The surface this nanobody covers is a patch where helices, strands and loops meet on a DUF2693 domain-containing protein from a Flavobacteriales bacterium.

Target: MNLVKETVAQMKGIPEEKELVEALQKAIFEITFNKLDGEERIMTCTKITDMIPEESRPKTDKKAKEGTVTVWDINAKGWRSFRYDRVTKAVPCIF

Starting nanobody: DVQLVESGGGVVQPGGSLRLSCVASGYDSPFDIMGWYRQAPGKEREKVAHIFRGGVAGYADSAKGRFTISRDESKNTVYLQMNSLRPEDTAAYYCRAARFSTREGYWGQGTLVTVSS

Predicted starting complex, target first:
Amino acid sequence: MNLVKETVAQMKGIPEEKELVEALQKAIFEITFNKLDGEERIMTCTKITDMIPEESRPKTDKKAKEGTVTVWDINAKGWRSFRYDRVTKAVPCIF
Amino acid sequence: DVQLVESGGGVVQPGGSLRLSCVASGYDSPFDIMGWYRQAPGKEREKVAHIFRGGVAGYADSAKGRFTISRDESKNTVYLQMNSLRPEDTAAYYCRAARFSTREGYWGQGTLVTVSS
């Protein structure tokens, strides 16, 4: 199971889901993903608490729905979710 | 002081191969991501490839299928194996390394690659 997940991540050049979530807690990323309608979206986003307006911060530690990642969209100034399996690119913005 | 030192550049004929190396020194903790960029005369610097600490690598479209990035953490070294080189690959190649938590990145001095007949 883990070998298959690592192989898929290696083929796509994207960190595994758990690693990506942990990295988002430390950095701002540019995430490219495909929406259900086929449209490609490029989003500048993060999970860094200090980057999220205090009134918008989560009140409790909520678990993400399976296969989805919830992030703060810096440009839209709001929460967004995307499916990990639809991500095509994920890199830190400074990189 | 963090230093990134590239080597392995040179002159090669089209279709040839080169292996670039970048040795990192002077750091307190491992880098989360390392990569290679290049800048051709008259063009903006562009990313060629990156590799995360876990070994997962990504490539620019121009590099896919021809270049391979790899990392040897025991030697604090990142490599770029460049195969099937073309004249348009001619550029200065720069190593970069960064940590997520500091949002700080480092650049090497560059190594020149020339692909010509």

Every structure and binding effect here is computed by a model, with nothing measured. Numbering runs sequentially along each chain, without an antibody scheme. Each step mutates the incumbent, the best nanobody so far. The starting design has no reliable pose on the target.

## Step 1: Position 33

What does I33→F do in CDR1?

Prediction: Computed binding goes down. Neither version docks convincingly, so no contacts explain the drop, and the starting design stays.

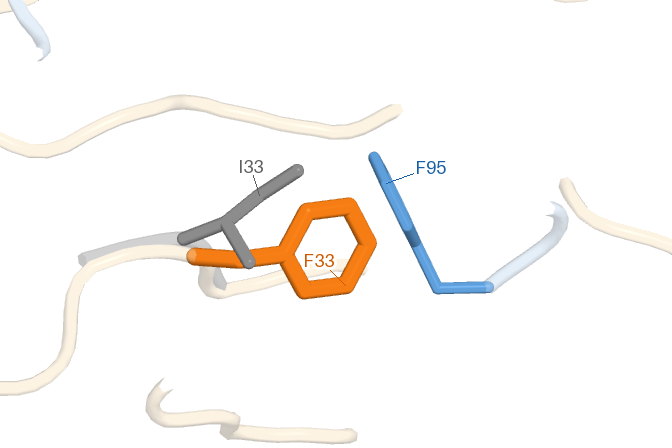
I33→F near target F95, with the old binder overlaid on the new pose (old side chain gray, new orange, target blue). Only one of the repeated predictions is pictured each time, with dashes for its possible hydrogen bonds; some don't hold up in repeat predictions, and the text doesn't count them.

## Step 2: Threonine at 100

How does F100→T fare in CDR3?

Prediction: Predicted binding is weaker. With the small polar side chain the pose remains uncertain, and the cause is unclear.

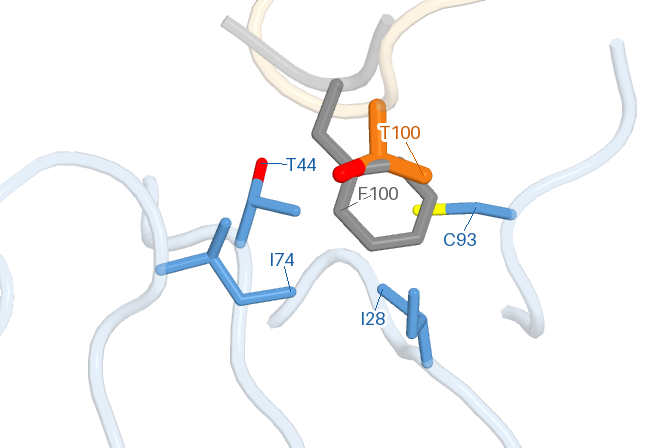
F100→T with target I28, T44, I74 and C93, the old binder overlaid on the new pose.

## Step 3: Tyrosine at 100

And F100→Y?

Prediction: Computed binding goes up sharply, giving a new incumbent. A definite pose appears, with binder Y100 against target A23, K26, A27, F29 and P92. These offer mostly nonpolar surface, well suited to a ring. The added hydroxyl evidently matters, though no hydrogen bond is identified to explain why.

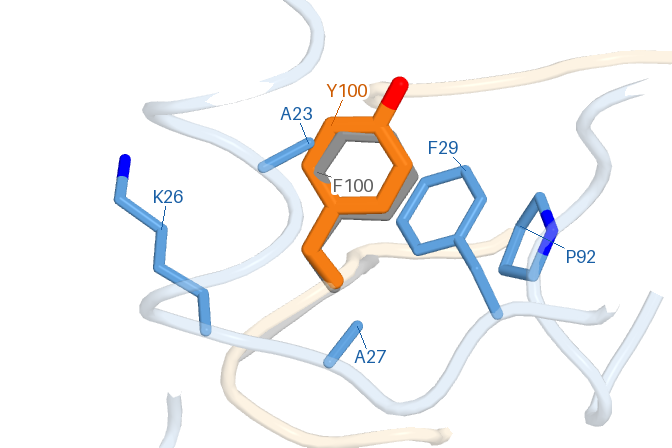
F100→Y among target A23, K26, A27, F29 and P92.

## Step 4: Positions 54, 56 and 96

What comes of G54→R and V56→T in CDR2, with R96→K in CDR3?

Prediction: Predicted binding is stronger, and all three carry forward. Binder R54 rests against target E19, which glycine only grazed, and the opposite charges may help. Binder T56 keeps valine's contacts with target G13 and I14, trading A9 for Q10 and P15. Like the arginine before it, binder K96 hydrogen-bonds to the target's I94 backbone and lies against F95. No single mutation can take the credit.

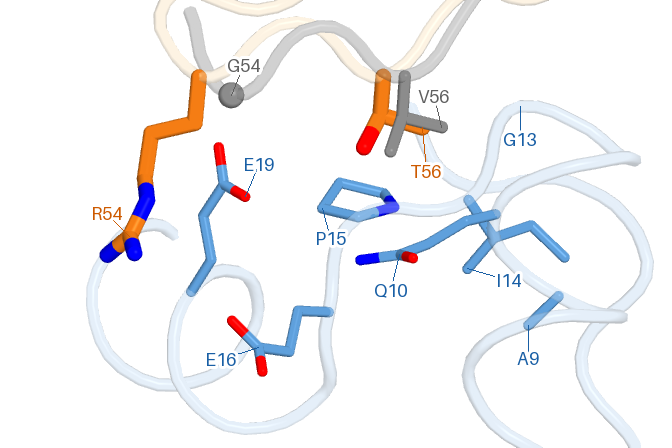
V56→T and G54→R beside target Q10, G13, I14, P15 and E19.

## Step 5: Positions 52, 54 and 103

What about F52→Y and R54→G, plus R103→N in CDR3?

Prediction: Computed binding falls steeply, and the pose changes. Binder F52 sat against target P15 and P92, whereas Y52 meets A27, I28 and I48, hydrogen-bonding to the I28 backbone. Binder position 54 leaves target E19 and only grazes D50, while 103 loses its light touch on target I94. The new hydrogen bond apparently cannot repay these losses.

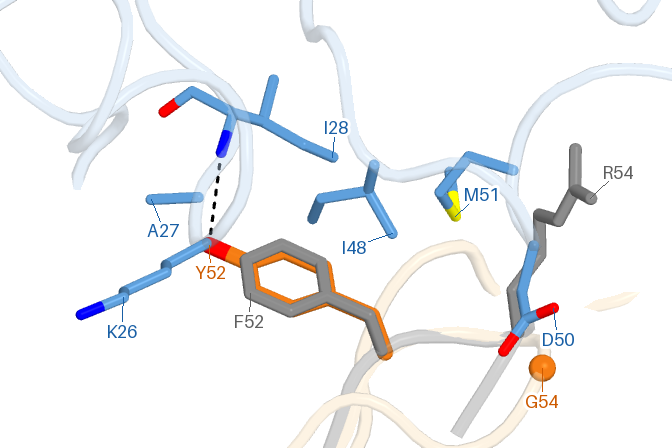
F52→Y and R54→G with target A27, I28, I48 and D50, the old binder overlaid on the new pose.

## Step 6: Positions 56, 98 and 100

How do T56→N, A98→G and Y100→W combine?

Prediction: Predicted binding is much weaker, with no dependable pose. All three original residues pressed against the target, including binder A98 on target I94 and F95. Tryptophan may be too bulky, but any of the mutations could be responsible.

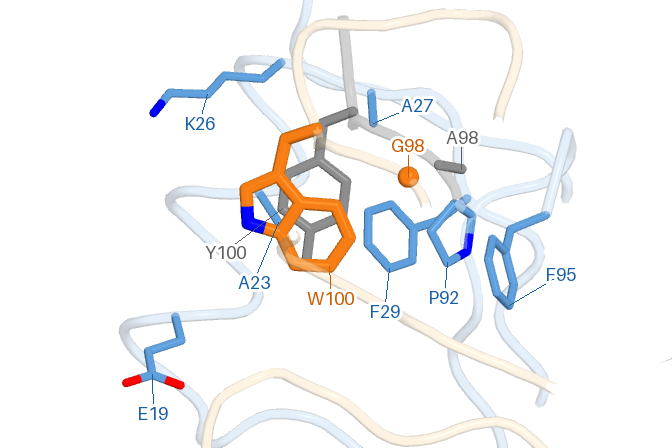
Y100→W and A98→G with target A23, K26, F29, P92 and F95.

## Step 7: Positions 96, 98 and 101

What follows from K96→R, A98→G and S101→T in CDR3?

Prediction: Computed binding drops a long way. Contacts persist at binder 96, and 101 still brushes target K26. Without alanine's methyl, however, binder 98 loses target I94 and scarcely reaches F95. That missing packing is the likeliest cause, though it is not tested alone.

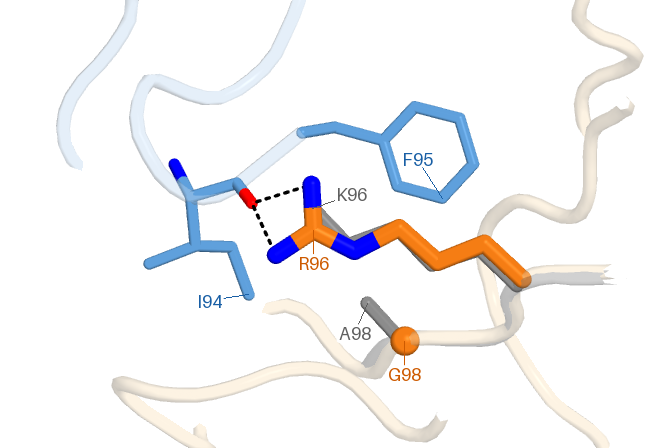
K96→R and A98→G beside target I94 and F95.

## Step 8: Positions 57, 58 and 100

What happens with A57→S and G58→D in CDR2, alongside Y100→R?

Prediction: Predicted binding is far weaker, and docking becomes uncertain. Binder 57 and 58 only skimmed the target around G13. Replacing the Y100 ring with a positive charge near target K26 seems the larger disturbance.

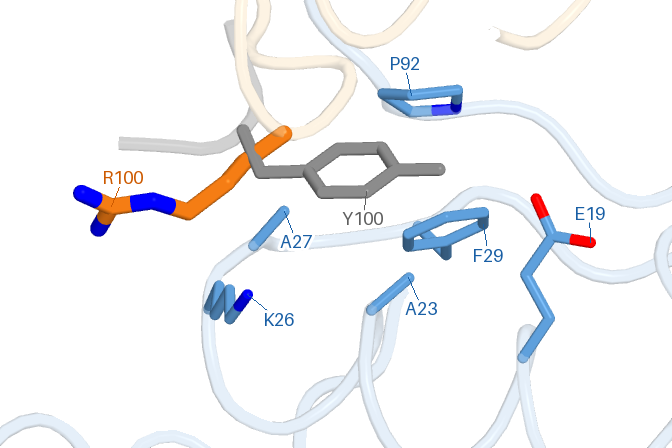
Y100→R overlaid on the earlier pose, with target A23, K26, A27 and F29.

## Step 9: Positions 56, 97 and 103

Where do T56→L, A97→P and R103→V lead?

Prediction: Computed binding goes down heavily, and no clear pose remains. Leucine may fit poorly where binder T56 met the target's G13 to P15 loop. Proline could also distort the base of CDR3, where binder A97 brushed target F95.

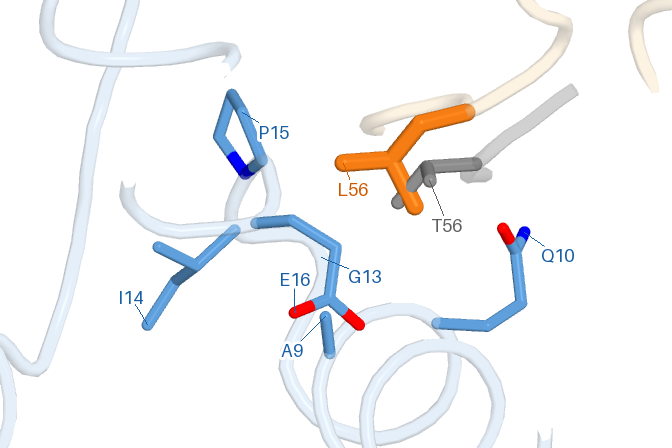
T56→L beside target Q10, G13, I14 and P15.

## Step 10: Positions 53 and 58

What is the effect of R53→S and G58→A in CDR2?

Prediction: Predicted binding is stronger, so both join the incumbent. The contacts don't explain it: binder 53 has no lasting contact either way, and 58 still just grazes target G13.

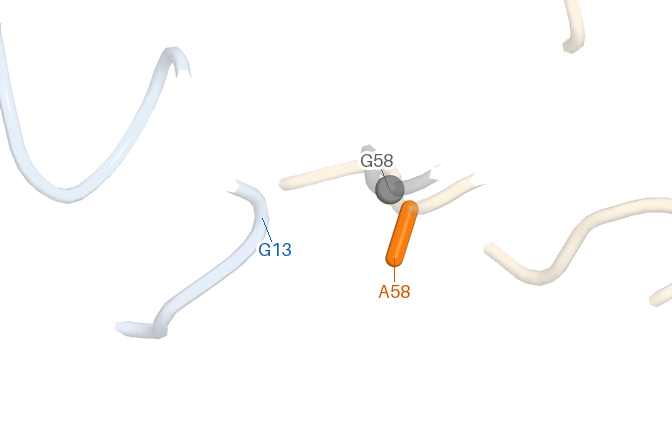
G58→A next to target G13.

## Step 11: Positions 35, 100 and 103

How does G35→Q, by CDR1, fare with Y100→R and R103→I?

Prediction: Computed binding plunges, leaving no trustworthy pose. Binder G35 lay close to target F95, where glutamine may lack room, and binder R103 brushed target I48 and I94. The Y100 ring is also gone, so the causes are entangled.

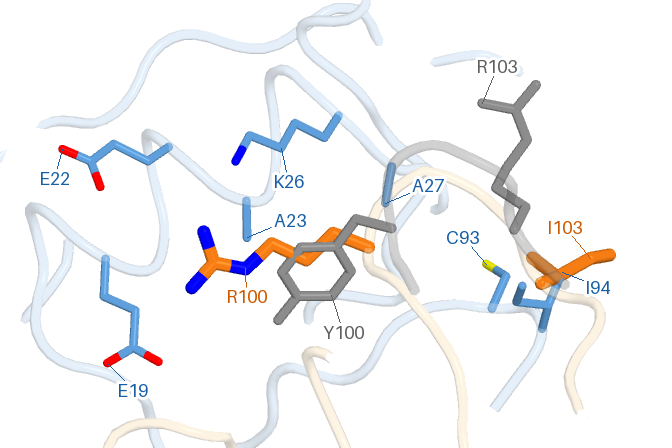
Y100→R and R103→I overlaid on the earlier pose, with target A23, K26, A27 and I94.

## Step 12: Positions 35, 100 and 101

What if Y100→R comes with G35→L and S101→L?

Prediction: Predicted binding is again much weaker, without a settled pose. The leucines replace small residues that lightly touched target F95 and K26. Arginine at binder 100 is common to steps 8, 11 and 12, which makes it a suspect without isolating it.

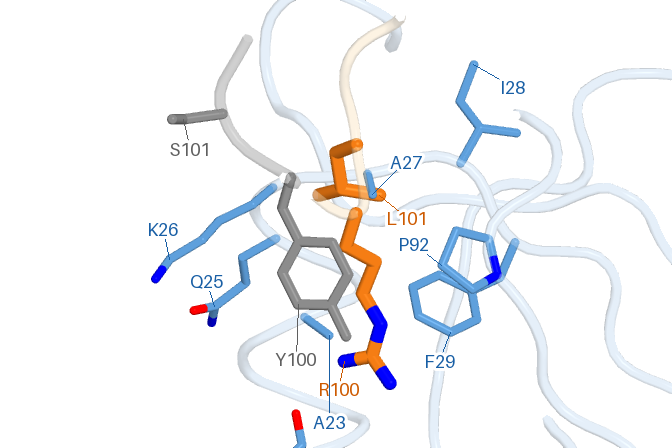
Y100→R and S101→L overlaid on the earlier pose, with target A23, K26, A27 and F29.

## Step 13: Positions 58, 96 and 100

What do the reversions A58→G, K96→R and Y100→F do?

Prediction: Computed binding goes far down, and the pose is no longer reliable. Binder G58 and R96 were both compatible with docking in step 3, which points to the loss of tyrosine's hydroxyl.

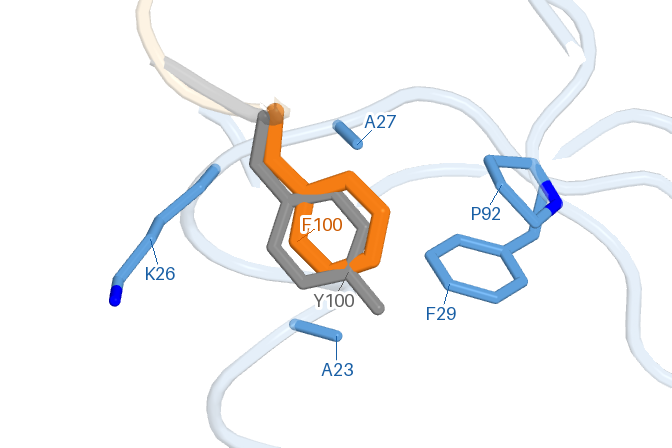
Y100→F among target A23, K26, A27, F29 and P92.

## Step 14: Positions 52 and 100

How about F52→Y with Y100→L?

Prediction: Predicted binding is substantially weaker, with no convincing pose. Both original rings leaned on target P92, so this pair probably disturbs one shared patch from two sides.

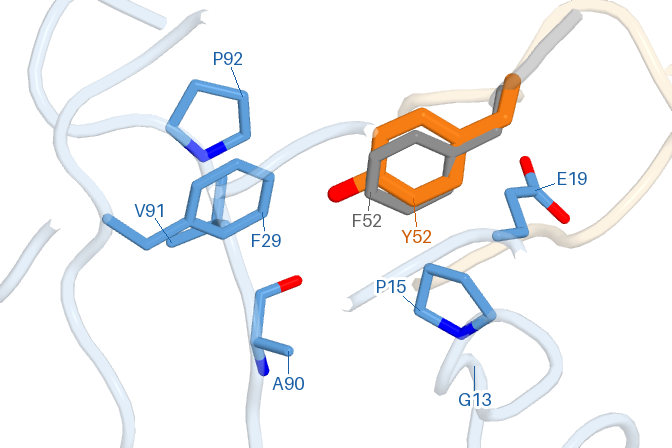
F52→Y overlaid on the earlier pose, with target P15, F29 and P92.

## Step 15: Isoleucine at 52

What does F52→I do alone?

Prediction: Computed binding drops sharply, and the pose becomes uncertain. Isoleucine is hydrophobic too, but its shorter, branched shape probably cannot span target P15 and P92 as the flat ring does.

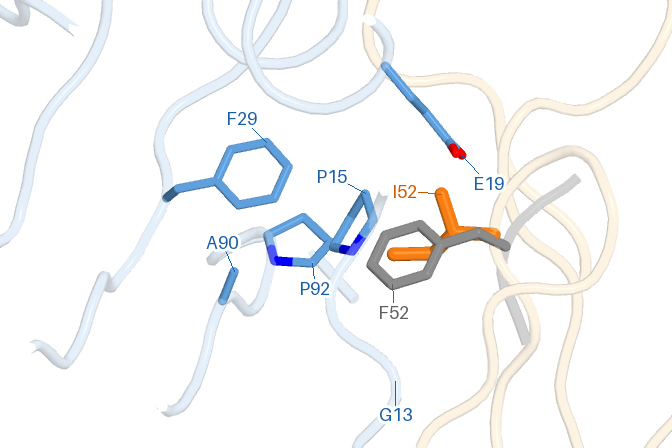
F52→I near target P15 and P92.

## Step 16: Positions 99, 101 and 102

What results from R99→I, S101→T and T102→G in CDR3?

Prediction: Computed binding goes up, and all three are kept. Binder 99 and 102, previously without stable contacts, now brush target I94, while 101 still grazes target K26. Such light contacts explain little, though the loop may sit more comfortably.

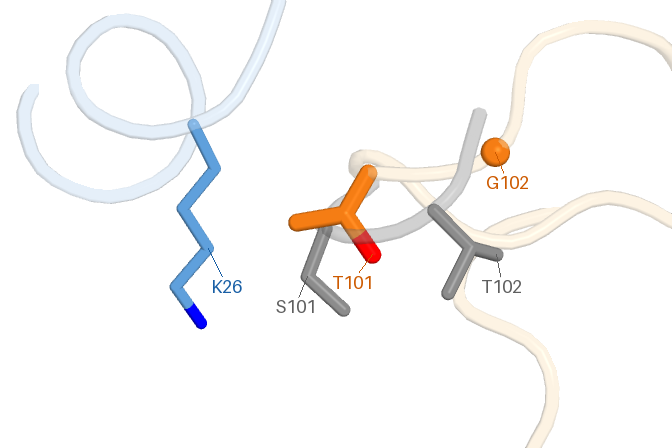
S101→T and T102→G near target K26.

## Step 17: Histidine at 100

And Y100→H by itself?

Prediction: Predicted binding is far weaker, and no firm pose survives. Histidine's smaller, more polar ring presumably cannot reproduce tyrosine's fit against target A23, K26, A27, F29 and P92.

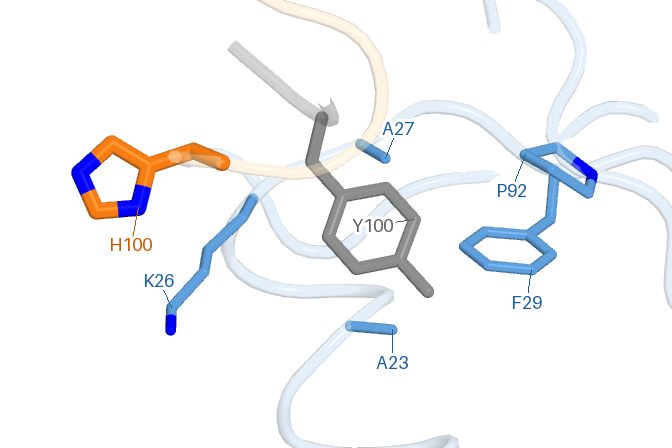
Y100→H among target A23, K26, A27, F29 and P92.

## What the target wants

The best design comes from step 16, with a confidently modelled interface and predicted binding far stronger than at the start.

Final nanobody: DVQLVESGGGVVQPGGSLRLSCVASGYDSPFDIMGWYRQAPGKEREKVAHIFSRGTAAYADSAKGRFTISRDESKNTVYLQMNSLRPEDTAAYYCKAAIYTGREGYWGQGTLVTVSS

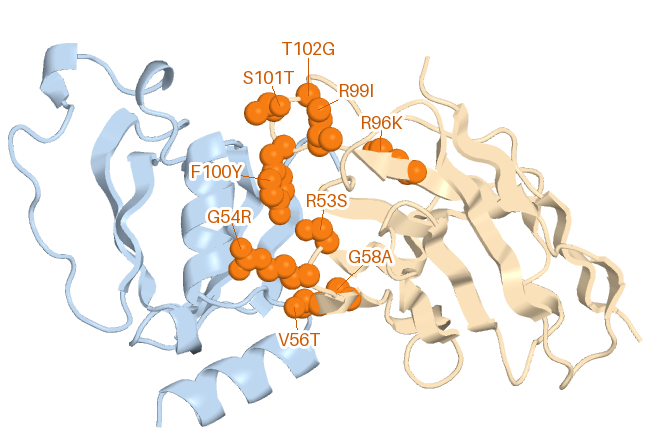
The final complex, with the target pale blue, the binder pale orange and side chains that differ from the start as orange spheres.

The predictions favor two specific rings on the binder: tyrosine at 100, against target A23, K26, A27, F29 and P92, and phenylalanine at 52, across target P15 and P92.

The target's tail is the other anchor. Its F95 is surrounded by binder I33, Y37, K47, H50, K96 and A98, with Y37 hydrogen-bonding to the F95 backbone and K96 to that of target I94. Of these, the framework residues and H50 are untested. At the edge, the favored design puts a positive R54 by target E19 and a compact T56 on the target's G13 to P15 loop, though neither is tested alone.

The predictions argue most clearly against replacing either ring, even with a close relative. Evidence from combined mutations also cautions against glycine at binder 98, proline at 97, and larger side chains at 35 or 56.